Researcher: The target is an HTH lysR-type domain-containing protein from Clostridium: MTLQQLKYVIEVAERGSMSVAAKSLFIAQPSLSNAIKELEKEIKINIFIRSNKGIRISSEGREFLGYAKQVIKQVLKIWYKPRI
The starting nanobody, numbered sequentially, is: QVQLQESGGGLVEAGGSLRLSCLGSGLIPRIPNVGWFRQAPGKEREFVASIILNSGTTNYADSVKGRFTISRDNAKNTVYLQMSSLKPEDTAVYYCAGVDLGTYSVWGQGTQVTVSS

Backbone model:
């Protein structure tokens, strides 16, 4: 599980679209999709549910998303905190 | 924080080549994805190329495929855009941009590229 994968999940959830999220992340959609699939396999949770009309977030996915946002928030505090 | 600075712009004749550089302190691990964008006068900013710094995976706009190459040198904190077979339509201000792990993107101030016929 990588910080980059957490960022990708958050972006897809906020945009509601894999293609829109990929554009905002400056990557190709297959790269985004594969990174998310690898994460879902590792944690054994289907975060997103694909349908003919788009992408939805599962109940387990909503819970995971909450934790993912907190992890990213804490990492950003660490990285952008002034250091001696 | 992370700051991006473009260089390498200038005047070049059609058919010529130019290499743009984007220098950014602290790109890795804070800015995993970096791209080049361009904006011609009176037009909207458009995507040119991007690279994932860790893997080197690239993405190009159709209008530049086969003519432009994006690359990186992680040891120098630098991303390059090699432009070849330049056309007057490539005339624009070129911006380097990065996506951080948060909700913000980081943009350079831009470098002018002018392709004369």
């Amino acid at each position: 599980m990588t910080l980059q994968q957490l960022k990708y999940v958050i972006e897809v959830a906020e945009r509601g679209s894999m293609s829109v999220a990929a554009k905002s992340l400056f990557i190709a959609q297959p790269s985004l999709s594969n990174a998310i699939k690898e994460l879902e396999k590792e944690i054994k949770i289907n975060i997103f549910i694909r349908s003919n009309k788009g992408i939805r977030i599962s109940s387990e996915g909503r819970e995971f998303l909450g934790y993912a946002k907190q992890v990213i928030k804490q990492v950003l505090k660490i990285w952008y905190k002034p250091r001696i | 924080q992370v700051q991006l600075q473009e260089s390498g712009g200038g005047l070049v004749e059609a058919g010529g080549s130019l290499r743009l550089s984007c220098l950014g302190s602290g790109l890795i691990p804070r800015i995993p994805n970096v791209g080049w964008f361009r904006q011609a006068p009176g037009k909207e900013r458009e995507f040119v190329a991007s690279i994932i710094l860790n893997s080197g995976t690239t993405n190009y706009a159709d209008s530049v495929k086969g003519r432009f190459t994006i690359s990186r040198d992680n040891a120098k904190n630098t991303v390059y855009l090699q432009m070849s077979s330049l056309k007057p339509e490539d005339t624009a201000v070129y911006y380097c941009a990065g996506v951080d792990l948060g909700t913000y993107s980081v943009w350079g101030q831009g470098t002018q590229v002018t392709v004369s016929s």
Where do they meet?

Modeller: These structures and outcomes are computed, so experiments could disagree. The nanobody covers target helices and a loop. Its Phe37, Ser50, Ala97 and Val99 surround Phe26 in that loop, while its Pro29, Arg30 and Leu101 lie against the target's Trp79. This design is our initial template, the best so far.

Researcher: Is the interaction likely to be reinforced by T103P in CDR3?

Modeller: No, likely undermined. Thr103 only grazes the target's Lys7, and the variant has no reliable pose. Proline may restrict the backbone beside the binder's Gly102, which hydrogen-bonds to that lysine.

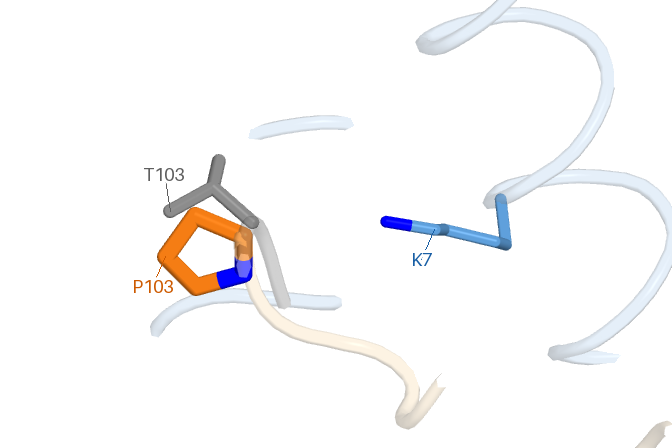
T103P near target Lys7, with the old side chain gray, the new orange and target residues blue. In every panel, a dashed line is a polar contact in that particular model; some don't hold up in repeat predictions, and the text doesn't count them.

Researcher: Does D100W in CDR3 help or hurt?

Modeller: It hurts badly in the prediction. Asp100 brushes the target's Lys7 and Tyr80. With tryptophan, no dependable placement emerges, so this template may not accommodate the large ring.

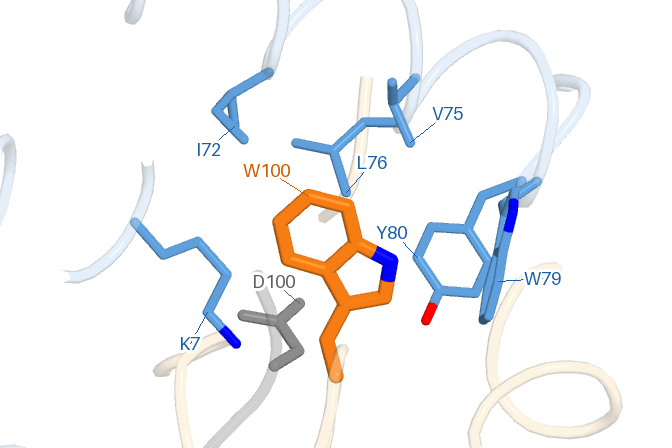
D100W with target Lys7, Leu76 and Tyr80.

Researcher: Does A97G+D100W+S105K, all in CDR3, show enhanced affinity?

Modeller: No, predicted affinity is greatly diminished. Ala97 rests on the target's Phe26, while Ser105 has no consistent contact. The variant's pose is uncertain, and since D100W alone already fares badly, the other substitutions cannot be judged.

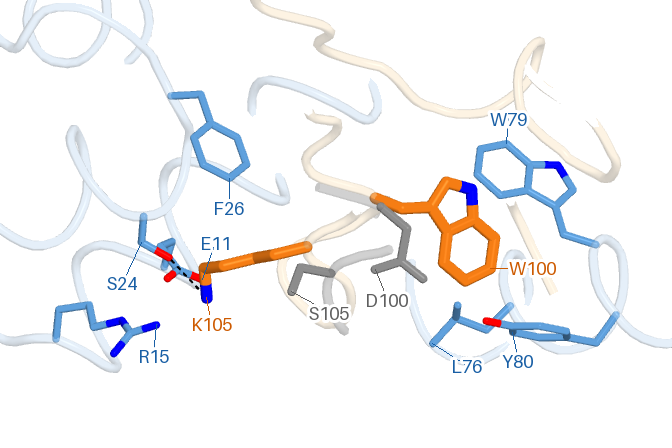
S105K and D100W with target Ser24, Phe26 and Tyr80.

Researcher: Is N33V+N59Y+V99Y likely to reinforce the interaction?

Modeller: No, it likely undermines it severely, leaving no credible pose. Asn33 in CDR1 hydrogen-bonds to the target's Gln4 and Leu25 backbone, which a valine side chain cannot do. The tyrosines might also crowd the target, at Ala28 beside Asn59 and at Leu25 and Phe26 beside Val99.

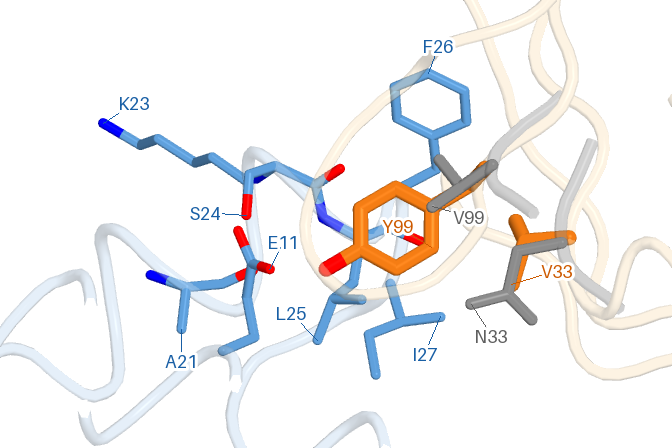
V99Y and N33V overlaid on the template's pose, with target Leu25 and Phe26.

Researcher: Does N33M+V99N+D100V help or hurt?

Modeller: It is predicted to hurt greatly, and the placement is unresolved. The binder gives up Asn33's amide, turns hydrophobic Val99 polar and loses Asp100's charge near the target's Lys7. Any of these could contribute.

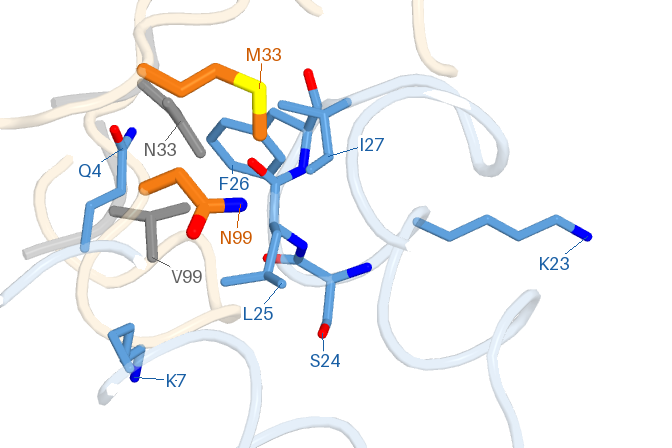
N33M and V99N overlaid on the template's pose, with target Gln4, Leu25 and Phe26.

Researcher: Does G35Y+T57Y+D100N enhance affinity over the template?

Modeller: No, modelled affinity falls sharply. Gly35 in CDR1 skims the target's Phe26, and Thr57 in CDR2 its Ser31. Tyrosines may lack room there, but with three substitutions and no trustworthy pose, the cause stays open.

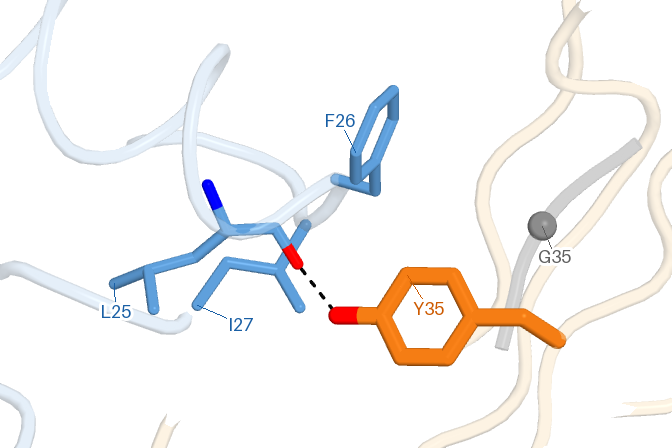
G35Y with target Leu25, Phe26 and Ile27.

Researcher: Is the interaction likely to be reinforced by A97G alone?

Modeller: No, likely much weakened, with no settled pose. Glycine removes the methyl touching the target's Phe26 and loosens the backbone at CDR3's base. Either could matter.

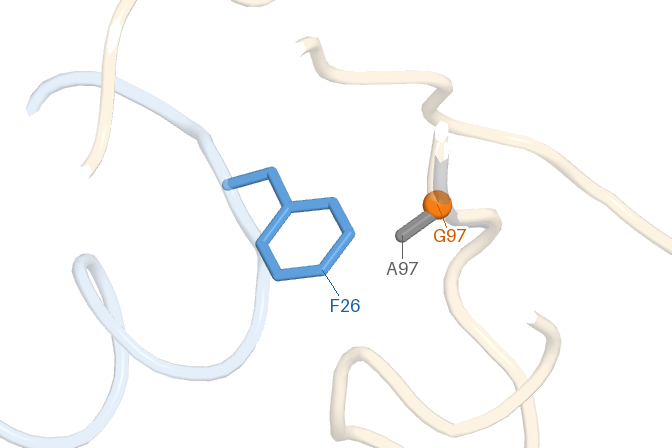
A97G overlaid on the template's pose, with target Phe26.

Researcher: Does G102A help or hurt?

Modeller: It hurts considerably in the model, which cannot place the variant reliably. Gly102 hydrogen-bonds through its backbone to the target's Lys7. Alanine has the same backbone groups, so its methyl may clash or disfavor the required turn.

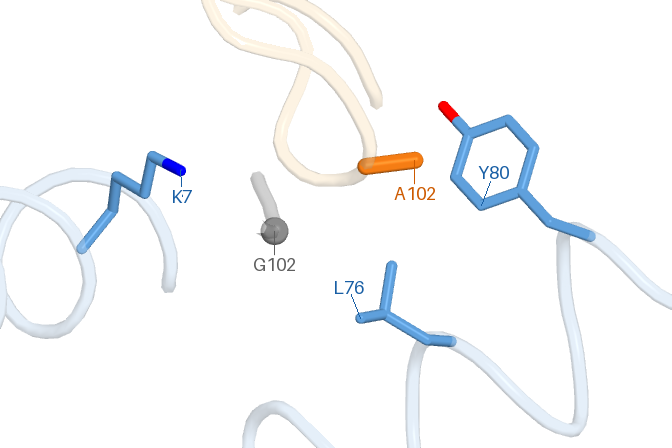
G102A with target Lys7, Leu76 and Tyr80.

Researcher: Does the L101A variant show enhanced affinity?

Modeller: No, expected affinity is much diminished, and the pose becomes doubtful. Leu101 reaches from CDR3 to the target's Leu3 and Trp79. Alanine is probably too short to fill that hydrophobic space.

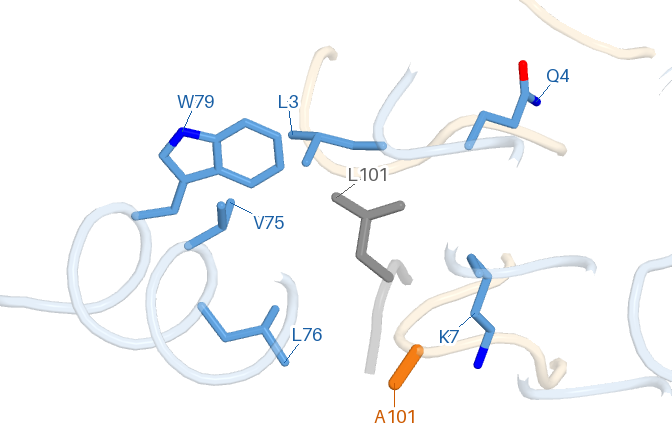
L101A overlaid on the template's pose, with target Leu3 and Trp79.

Researcher: Is P32F+V34A+N54S likely to reinforce the interaction?

Modeller: Yes, likely reinforced, and this becomes the template. In CDR1, Pro32 hardly reaches the target's Gln4, whereas Phe32 lies against Gln4 and Lys7. Ala34, like the valine, grazes the target's Phe26, and Ser54 in CDR2 now brushes its Gln4.

Elsewhere, the binder's Asn33 gains a hydrogen bond to target Tyr8, and its Leu101 adds packing against target Val75 and Leu76. That suggests a closer overall fit, though no single substitution can take the credit.

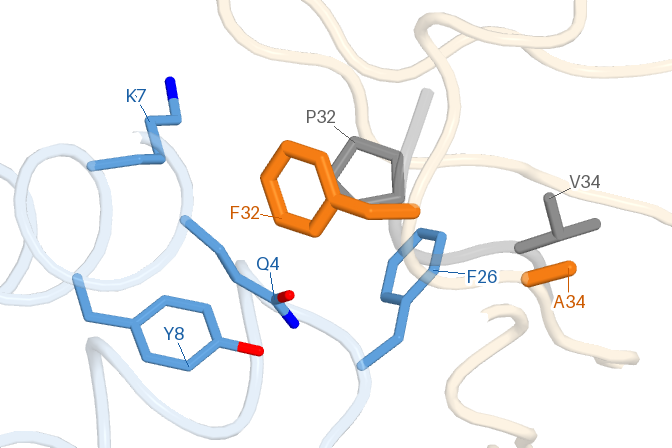
P32F and V34A with target Gln4, Lys7, Tyr8 and Phe26.

Researcher: Does G98N in CDR3 help or hurt?

Modeller: It is predicted to hurt badly. Gly98 lightly touches the target's Phe26, and the variant has no dependable pose. A side chain may crowd that spot or distort the loop.

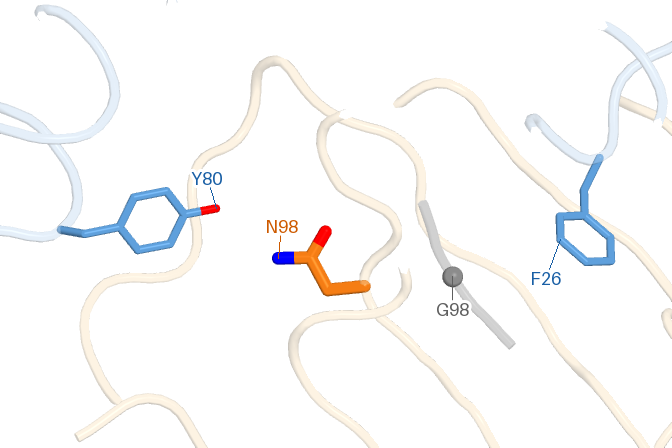
G98N with target Phe26 and Tyr80.

Researcher: Does I52F in CDR2 enhance affinity?

Modeller: No, computed affinity drops steeply, and the placement is unclear. Ile52 nestles against the target's Ile27. Phenylalanine is hydrophobic too, so its larger, flat shape is the likelier problem.

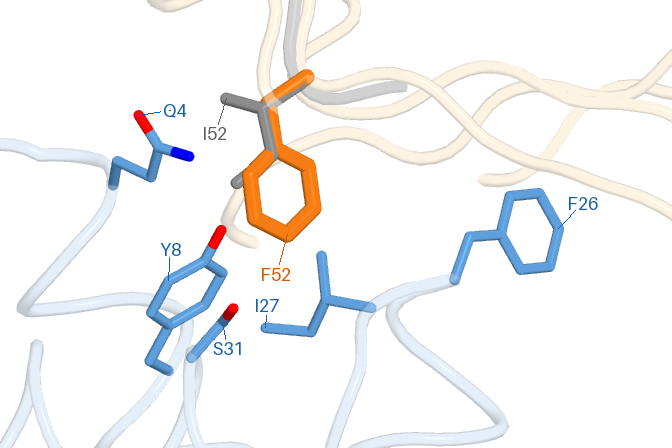
I52F overlaid on the template's pose, with target Ile27 and Ser31.

Researcher: Is D100W likely to reinforce the interaction on the current template?

Modeller: Yes, likely reinforced, and it is carried forward. Aspartate's glancing contacts with the target's Lys7 and Tyr80 give way to tryptophan packing against its Leu76 and Tyr80, a surface suited to an aromatic ring. The same substitution fares badly in the starting design, so P32F+V34A+N54S apparently lets the binder accommodate it.

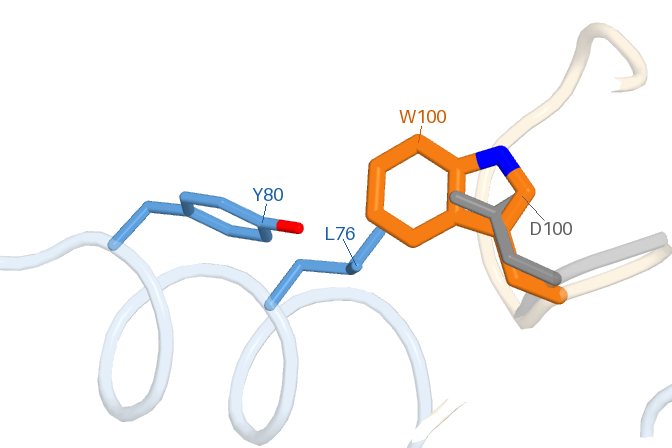
D100W with target Leu76 and Tyr80.

Researcher: Does S105K alone help or hurt?

Modeller: It hurts greatly in the prediction, leaving no convincing pose. Ser105 now skims the target's Ser24 and Phe26. A long, charged lysine may fit poorly beside that ring.

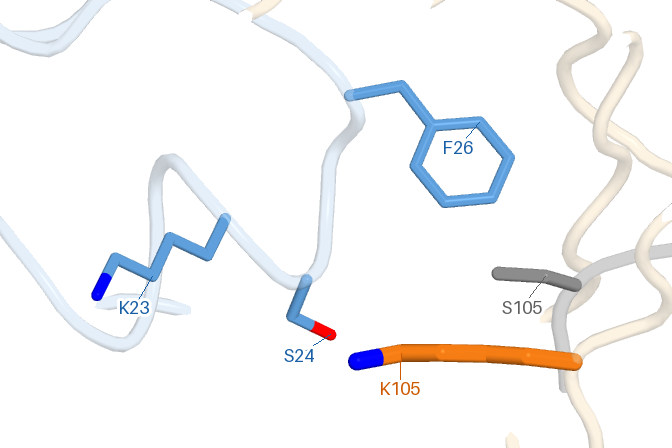
S105K with target Lys23, Ser24 and Phe26.

Researcher: Does the Y104D variant show enhanced affinity?

Modeller: Yes, predicted affinity is enhanced, and the template takes on this CDR3 substitution. Neither tyrosine nor aspartate touches the target consistently, so contacts do not explain the gain.

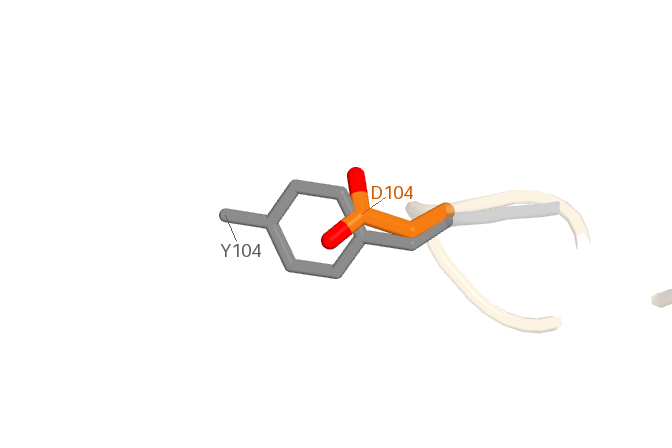
Y104D, with no target residue close enough to draw.

Researcher: Is F32P+N33G+G98D likely to reinforce the interaction?

Modeller: No, it likely undermines it heavily, and no reliable pose remains. It removes Phe32's ring from the target's Leu3, Gln4 and Lys7, along with Asn33's hydrogen-bonding side chain. It also puts a charge beside the target's Phe26. These effects cannot be separated.

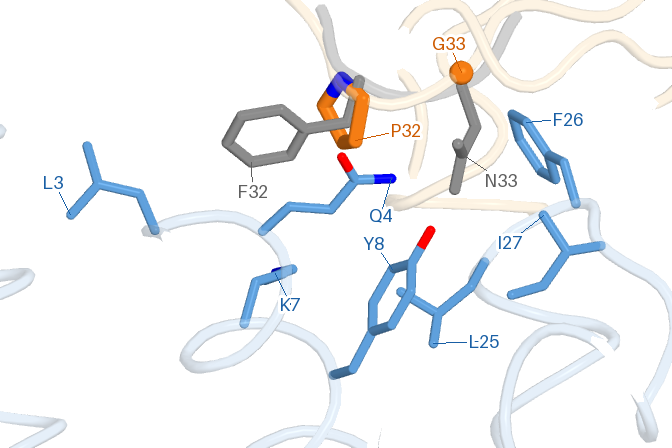
N33G and F32P overlaid on the template's pose, with target Gln4, Lys7, Tyr8 and Leu25.

Researcher: Does W100S help or hurt?

Modeller: It is predicted to hurt. Trp100 lies against the target's Tyr80, while serine merely brushes its Lys7. Losing that aromatic packing probably explains the decline, so tryptophan stays.

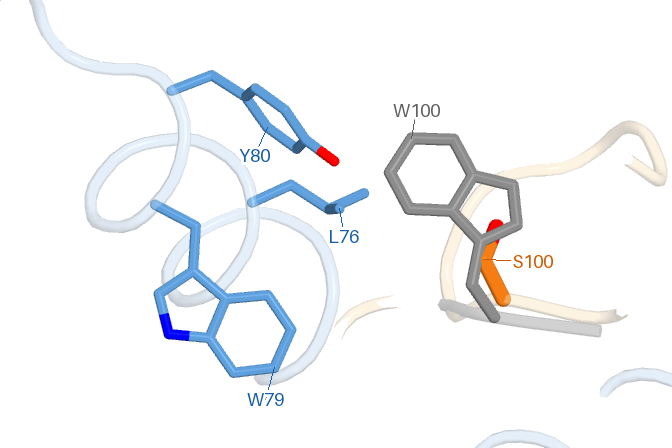
W100S with target Leu76, Trp79 and Tyr80.

Researcher: Which design is best overall?

Modeller: The one carrying P32F+V34A+N54S+D100W+Y104D: QVQLQESGGGLVEAGGSLRLSCLGSGLIPRIFNAGWFRQAPGKEREFVASIILSSGTTNYADSVKGRFTISRDNAKNTVYLQMSSLKPEDTAVYYCAGVWLGTDSVWGQGTQVTVSS
It is predicted to be far better than the start, with moderate confidence in its interface.

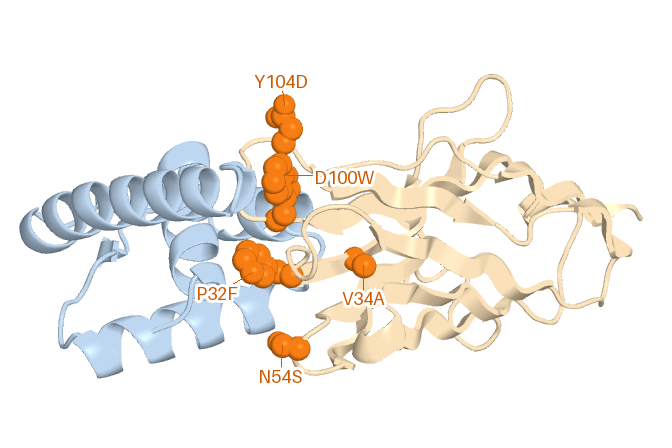
The final complex, with the target pale blue, the binder pale orange and changed side chains as orange spheres.

Researcher: What does this target want from a binder?

Modeller: The predictions favor a close-fitting pocket for the target's Phe26, built from the binder's Phe37, Ser50, Ala97, Val99 and Ser105, with Ser50 hydrogen-bonding to the target backbone. Alongside it, the binder's Ile52 supplies a branched hydrophobic partner for target Ile27.

On the helices, they favor a full-length hydrophobic side chain at binder position 101, where leucine meets the target's Leu3, Ile72, Val75, Leu76 and Trp79. The best design also sets Phe32 against the target's Leu3, Gln4 and Lys7, and Trp100 against its Tyr80, though the tryptophan helps only with the substitutions at 32, 34 and 54 in place. Polar anchors come from the binder's Asn33, bonding to target Gln4, Tyr8 and the Leu25 backbone, and its Gly102, bonding to target Lys7. Aspartate is preferred to tyrosine at binder position 104, for unclear reasons.

In the binder, the predictions argue against shrinking Ala97, Trp100 or Leu101, enlarging Ile52, Gly98, Gly102 or Ser105, and placing proline at 103. Every variant that replaces Asn33 also fares badly, though always in combination with other substitutions.